The target is a Gins51 C-terminal domain-containing protein from Thermofilaceae.

Target sequence: MDYAIIYMKFTREMLNNDLEPLEENFYESVIESVRREGASGTITRSVLATLRSLFLMRLAKELRLVYTGALKHEEIHSLPRLEREILERVFSTIEAFERGSHRSQEPVSPDLMKPDLSAEAKSENVQEEKTLVFFLKPYPKILDRGLNLGPFNKGDVAYLPRRLAIDLVNSGYVEEIPRKE

Starting minibinder: MDLKDMTLEQLIALAVPGDEEKYRRAKAFIDILKEEHGDNADEVVAELAKSVREYAEEKLRERRAAAQ

The two are predicted to dock like this:
């Protein structure tokens, strides 16, 4: 196998927002080729580490698509086998959560049906402007005005209250994500 | 254009011109990859530089063709 293709696939995946096409057996083909050619530890390590990074980068994109609803369970058939096996477990786990919360779906309590629901009073929360940030360094869990935020790792993206985001930008922990376009 | 003399960071900037978010994201991935490789980081950087150079050349050809 020409290992230049692994670096090309990584480059295209890294430089594009969308999930790039990848063959069904791509990972298996690379692993088999590396094992058959053995011996050269340096080139083998570089190829396998790049393959690992490509796999993780693609999984991160796929999990984001699952989270946003842009990737459905029935749509994973086009993914490489090893990625599809992981996502199958992800969807199975999510469905198990839904079965747990779906257990006899608590019917609306008659008590809740009688009074006008003053649930609107729960919105006394002051509208606070939030800013999307990218974490440059790990940051521990934050307790702020009843909010439990974090902990955060390098590379995490989160909505933070603007006042908190400004503090973290000034201390070098986060970078504000600019407007699209 | 002397792409052969460019560093990996310069090649990425050329490959995604005007897109600071993609540049920063790509740099973060590369920094992580270099740290994982330790003593072998130079080899990985060299291979990625070749790959990004080819990608940038492809994008330059596309822009030149579109300008015709």
């Amino acid at each position: 196998m020409d290992y230049a293709i692994i670096y090309m696939k990584f480059t295209r995946e890294m430089l594009n927002n969308d999930l790039e096409p990848l063959e069904e057996n791509f990972y298996e083909s690379v692993i088999e080729s590396v094992r058959r050619e053995g011996a050269s530890g340096t080139i083998t390590r570089s190829v396998l580490a790049t393959l690992r990074s490509l796999f993780l980068m693609r999984l991160a994109k796929e999990l984001r698509l699952v989270y946003t609803g842009a990737l459905k369970h029935e749509e994973i058939h086009s993914l490489p086998r090893l990625e599809r096996e992981i996502l199958e477990r992800v969807f199975s786990t999510i469905e198990a959560f839904e079965r747990g919360s779906h257990r006899s779906q608590e019917p609306v309590s008659p008590d809740l049906m009688k009074p006008d629901l003053s649930a609107e009073a729960k919105s006394e929360n002051v509208q606070e402007e939030k800013t999307l940030v990218f974490f440059l360094k790990p940051y521990p869990k934050i307790l702020d005005r009843g909010l439990n935020l974090g902990p955060f790792n390098k590379g995490d993206v989160a909505y933070l209250p603007r006042r908190l985001a400004i503090d973290l930008v000034n201390s070098g922990y986060v970078e504000e994500i600019p407007r699209k376009e | 254009m002397d792409l052969k003399d460019m560093t990996l960071e310069q090649l990425i900037a050329l490959a995604v011109p005007g897109d600071e978010e993609k540049y920063r994201r790509a740099k973060a991935f590369i920094d992580i990859l270099k740290e994982e490789h330790g003593d072998n980081a130079d080899e990985v950087v060299a291979e990625l530089a070749k790959s990004v150079r080819e990608y940038a050349e492809e994008k330059l050809r596309e822009r030149r063709a579109a300008a015709q």

All structures and outcomes here are computed predictions of the interface, not laboratory measurements.

## Mutant 1: positions 47 and 51

The binder's third helix takes two replacements, E to Q at position 47 and S to A at position 51. E47 rests on target Y7, while S51 touches Y7 and hydrogen-bonds to target T11 and the backbone of Y7 and M8.

The modelled interface improves, and this mutant becomes the current lead. Q47 stays on Y7, and A51 sits against Y7 and M8. Binder N40 and E54 now reach target T42 and M8 respectively, and binder Y55 hydrogen-bonds to target N16. A small nonpolar side chain may suit Y7 and M8 better than a hydroxyl, though neither replacement is tested alone.

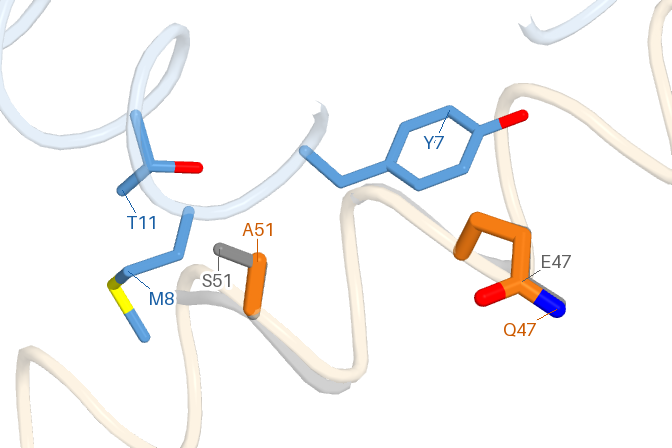
S to A at position 51 and E to Q at position 47, with old side chains gray, new ones orange, and target Y7, M8 and T11 blue. The close-ups each come from a single predicted structure, whose polar contacts are dashed; a bond that most other predictions lack is treated as absent in the text.

## Mutant 2: positions 47 and 58

Q to E at position 47 is paired with E to V at position 58. Q47 lies against target Y7, and E58 forms a salt bridge with target R12.

The pair underperforms the current lead in silico. E47 still touches Y7, but V58 has no lasting partner. Losing the salt bridge is a plausible cost, and the restored charge at 47 may contribute.

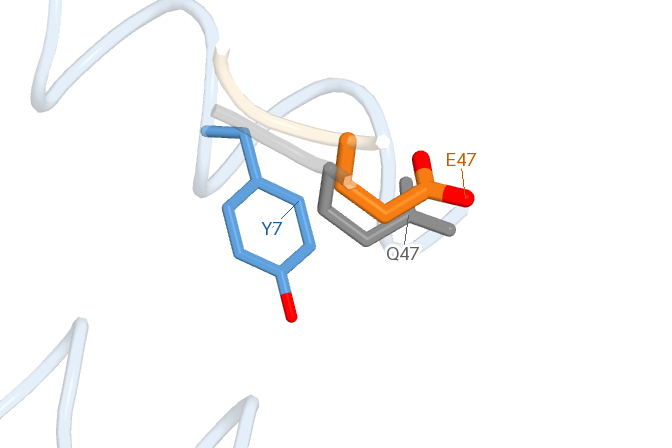
Q to E at position 47, beside target Y7.

## Mutant 3: positions 16 and 55

The replacements are V to P at position 16, in a loop, and Y to G at position 55, in helix 3. V16 touches target L15; Y55 covers target T11, R12 and L15 and hydrogen-bonds to N16.

The modelled interface deteriorates sharply, and the binder can no longer be placed reliably. Glycine removes a broad aromatic surface and tends to weaken helices, while proline may distort the loop. Either could be responsible.

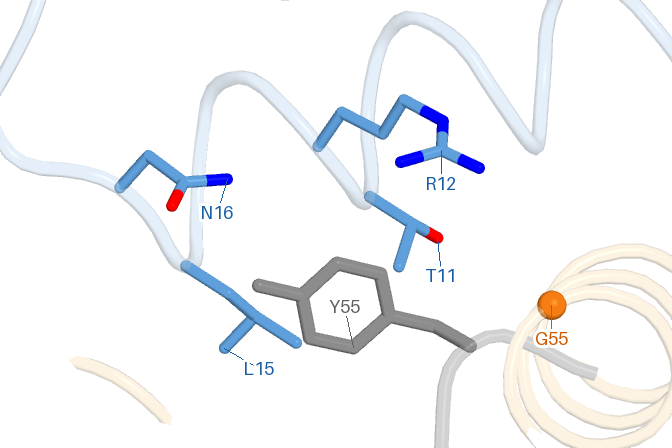
Y to G at position 55, overlaid on the earlier pose with target T11, R12, L15 and N16.

## Mutant 4: position 52

V to H at position 52 changes a helix 3 residue that sits against target T11.

This is computed to be strongly unfavorable. H52 touches T11 and L15, and binder A15 also meets L15. However, binder V16 leaves L15, Y55 leaves T11, and R25 loses its hydrogen bond to target N17. The larger, more polar ring probably displaces its neighbors from a site that suits valine.

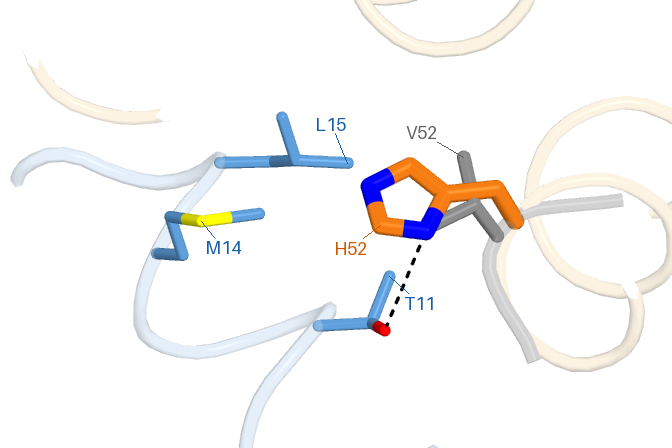
V to H at position 52 near target T11, M14 and L15, with the old binder overlaid on the new pose.

## Mutant 5: position 37

In helix 2, H to N at position 37 replaces a ring that leans on target S46 and A49.

The change is predicted to stabilize the complex, so N37 joins Q47 and A51 in the current lead. The asparagine hydrogen-bonds to S46, suggesting that a compact amide matches this serine better than the ring does.

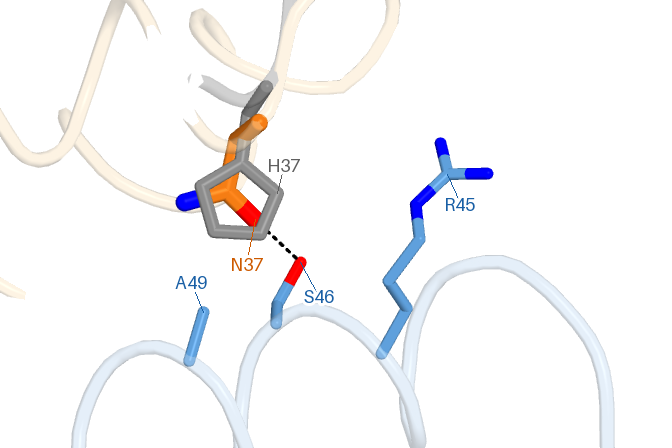
H to N at position 37 near target R45, S46 and A49, with the old binder overlaid on the new pose.

## Mutant 6: position 51

A to K at position 51 alters the residue nestled against target Y7 and M8.

The modelled interaction gets much weaker. K51 touches target A4, Y7, M8 and T11, but binder E54 comes away from M8 and Y55 from T11. A long, charged side chain probably crowds the place where the two helices meet, despite reaching more residues itself.

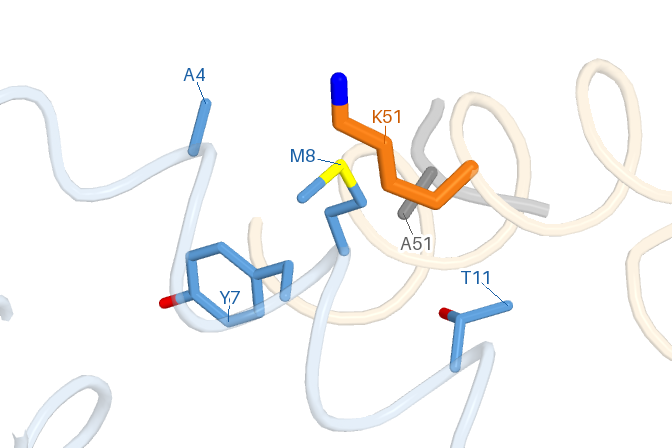
A to K at position 51, among target A4, Y7, M8 and T11.

## Mutant 7: position 44

Early in helix 3, V to E at position 44 replaces a side chain resting on target S46.

The modelled interface deteriorates. E44 hydrogen-bonds to target T50, and the binder shifts, bringing its E43 and Q47 onto target I43. Binder L33 leaves target A49, and binder N40 loses its hydrogen bonds to target S46 and the T42 backbone. The new bond apparently does not repay these losses.

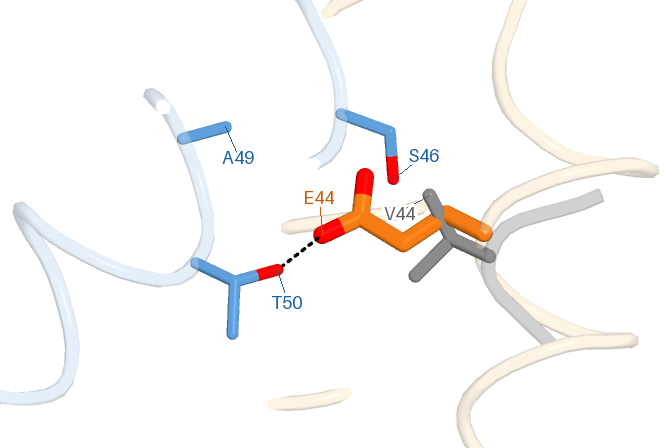
V to E at position 44, with target S46, A49 and T50.

## Mutant 8: positions 26 and 55

This mutant combines A to V at position 26 with Y to F at position 55. A26, in helix 2, touches target M14, and Y55 lies across target T11, R12 and L15 while hydrogen-bonding to N16.

The combination is predicted to destabilize the complex greatly. V26 touches M14 and L15, and F55 meets R12, L15 and N16 without the hydrogen bond. In the shifted pose, binder K22 takes over target N17 from R25, F29 trades target M57 for Y7 and F10, and I30 leaves M14. Added bulk at 26, the missing hydroxyl, or both may drive the movement.

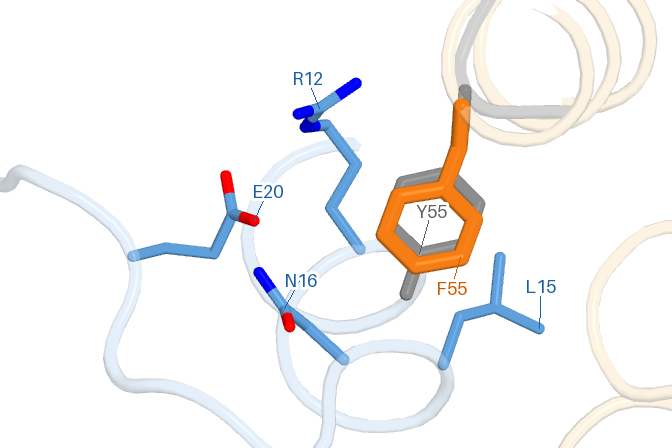
Y to F at position 55 near target R12, L15, N16 and E20, with the old binder overlaid on the new pose.

## Mutant 9: positions 47 and 63

Helix 3 receives Q to Y at position 47 and R to M at position 63. Q47 touches target Y7, whereas R63 has no consistent target contact.

In silico, the mutant underperforms the current lead. Y47 reaches target I43 as well as Y7, and M63 stays unengaged. Binder N40 loses its hydrogen bonds to target T42 and S46, perhaps because the ring nudges that end of the interface.

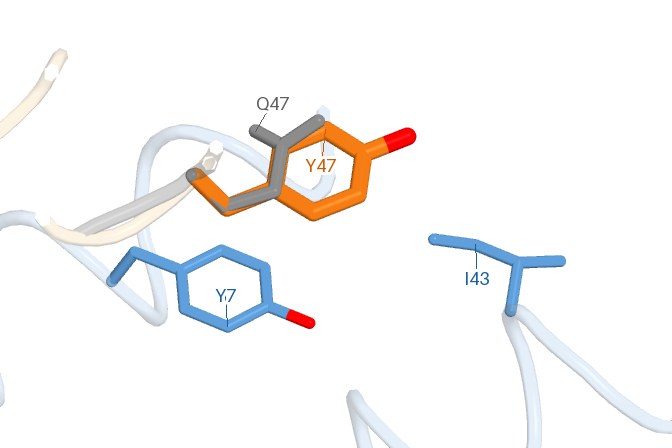
Q to Y at position 47, with target Y7 and I43.

## Mutant 10: positions 20 and 51

E to L at position 20 accompanies A to I at position 51. Binder E20, in helix 2, lies against target K130 and Y159 and forms a salt bridge with K130. A51 touches target Y7 and M8.

The result is computed to be highly unfavorable. L20 disengages, while I51 adds target T11. The binder moves, its N37 settling against target S46 as F29 leaves target M14, V44 leaves S46 and N40 loses its bond to T42. Crowding at 51 would echo the lysine result, but the lost salt bridge may matter too.

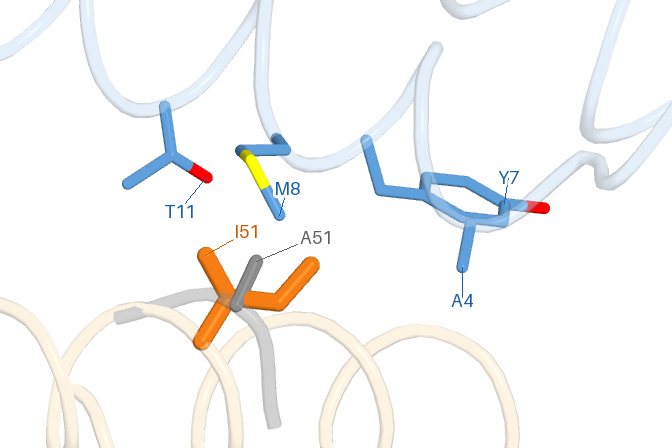
A to I at position 51, among target A4, Y7, M8 and T11.

## Mutant 11: positions 15 and 30

The replacements are A to R at position 15, in helix 1, and I to A at position 30, in helix 2. A15 only grazes target L15, and I30 presses on target M14.

The modelled interaction becomes far weaker, with no dependable binding arrangement to inspect. Alanine may leave M14 poorly covered, or arginine may be hard to accommodate beside L15.

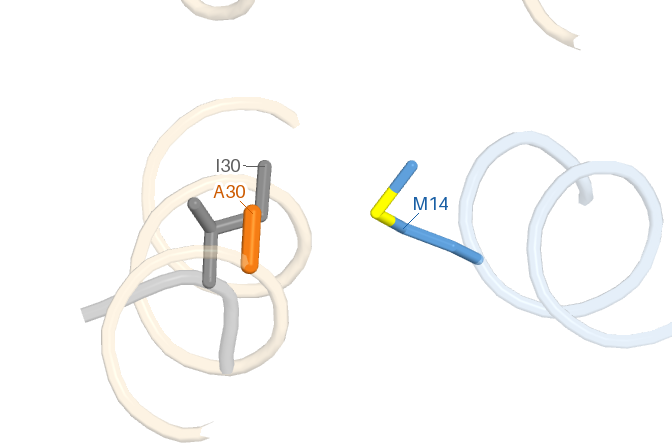
I to A at position 30, beside target M14.

## Mutant 12: positions 25 and 58

R to A at position 25 comes with E to G at position 58. R25, in helix 2, hydrogen-bonds to target N17, and E58 pairs with target R12.

The modelled interface deteriorates severely. A25 merely brushes target M14, and G58 holds no contact. As the pose changes, binder K22 picks up N17, but N40 loses its bond to target T42, V44 leaves S46 and E54 leaves M8. Removing both polar anchors probably lets the binder slide, and glycine may also loosen helix 3.

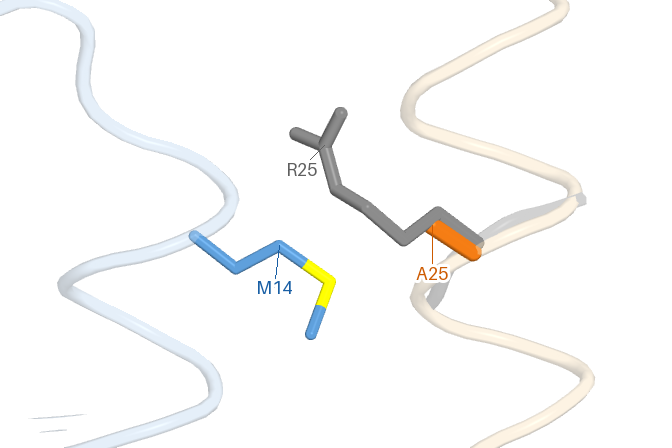
R to A at position 25 near target M14, with the old binder overlaid on the new pose.

## Mutant 13: positions 18 and 47

Here G to T at position 18 joins Q to L at position 47. The loop residue G18 skims target Y159 and R179, and Q47 rests on target Y7.

This mutant underperforms by a wide margin in silico. T18 makes no sustained contact, and L47 keeps Y7. Binder N37 gains packing against target S46 and a bond to its backbone, while binder N40 loses its bond to target T42. These modest changes do not explain so large a drop, though the loop may need glycine's flexibility.

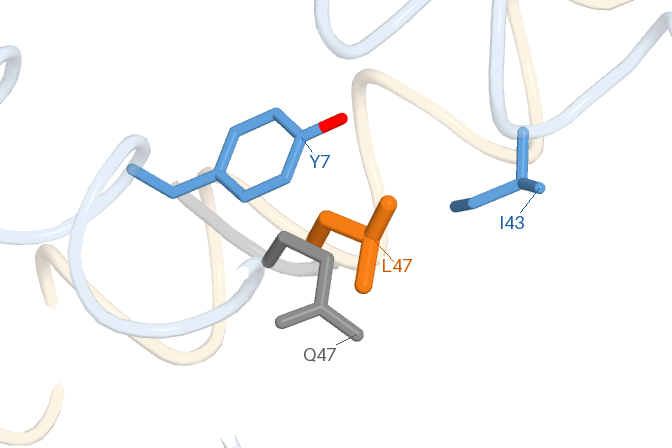
Q to L at position 47, with target Y7 and I43.

## Mutant 14: positions 25 and 26

Neighbors in helix 2 change together, R to N at position 25 and A to L at position 26. R25 hydrogen-bonds to target N17, and A26 sits on target M14.

The pair is predicted to be strongly destabilizing, and the binder's placement becomes uncertain. Asparagine may be too short to reach N17, and leucine, like valine before it, may be too bulky beside M14.

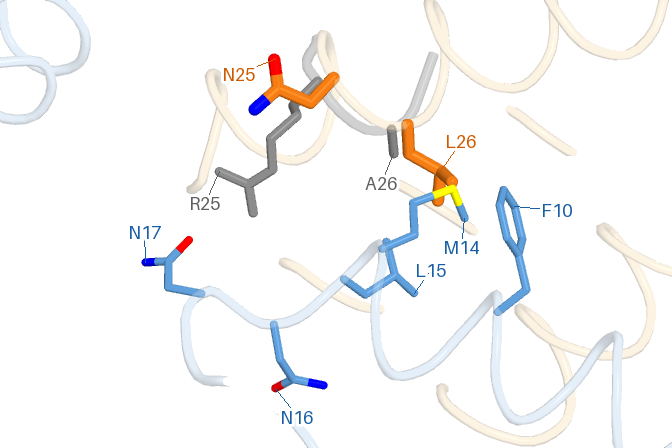
A to L at position 26 and R to N at position 25, overlaid on the earlier pose with target F10, M14, L15, N16 and N17.

## Mutant 15: positions 25 and 60

R to L at position 25 is combined with L to D at position 60. R25 bonds to target N17, while L60, in helix 3, has no regular target partner.

The modelled interaction gets weaker. Neither new residue engages the target steadily; binder K22 takes up N17, and Y55 slips off target T11. K22 may be an imperfect substitute for R25, or aspartate may unsettle the helix.

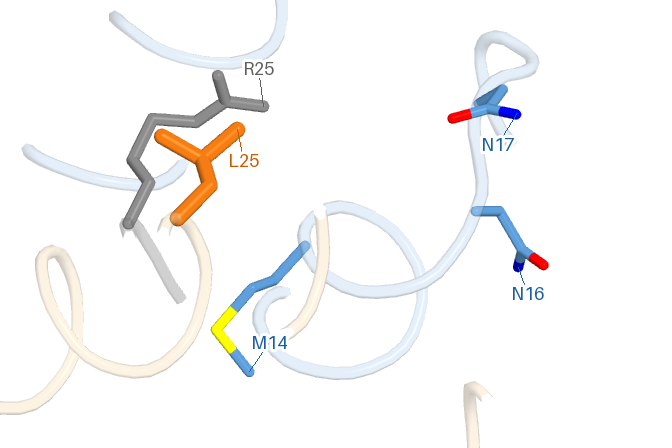
R to L at position 25, near target M14, N16 and N17.

## What the predictions favor

The best design overall is mutant 5, which outperforms the start in silico and has a confidently predicted interface. It carries E to Q at position 47, S to A at position 51 and H to N at position 37.

Final sequence: MDLKDMTLEQLIALAVPGDEEKYRRAKAFIDILKEENGDNADEVVAQLAKAVREYAEEKLRERRAAAQ

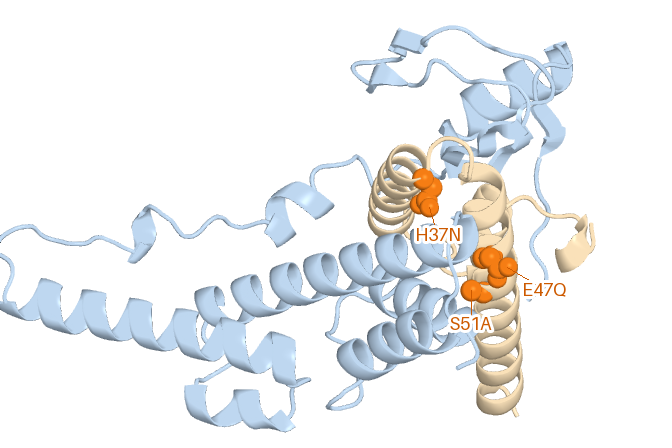
The final complex, with the target pale blue, the binder pale orange and the side chains that differ from the start as orange spheres.

The predictions favor a closely fitted, largely nonpolar center against the target helix running from Y7 to L15. Binder A26, F29 and I30 cover target M14, L33 and L48 meet F10, and Y55 spans T11, R12 and L15 while bonding to N16. Small nonpolar residues are preferred at binder positions 51 and 52, where lysine and histidine respectively are each very costly alone.

Around this center, the predictions favor asparagine at 37 and valine at 44 against target S46, both supported by single replacements. Binder N40's bond to the target T42 backbone disappears in several poorer mutants and looks worth preserving. Evidence for keeping binder A26, I30, Q47 and Y55 comes only from paired replacements, as does that for the polar links from binder E20, R25 and E58 to target K130, N17 and R12 respectively.

The changes to avoid are added bulk at 51, 52 and probably 26, glutamate at 44, and removal of those polar links. On this target, a larger side chain that gains contacts of its own often displaces others and weakens the predicted interaction.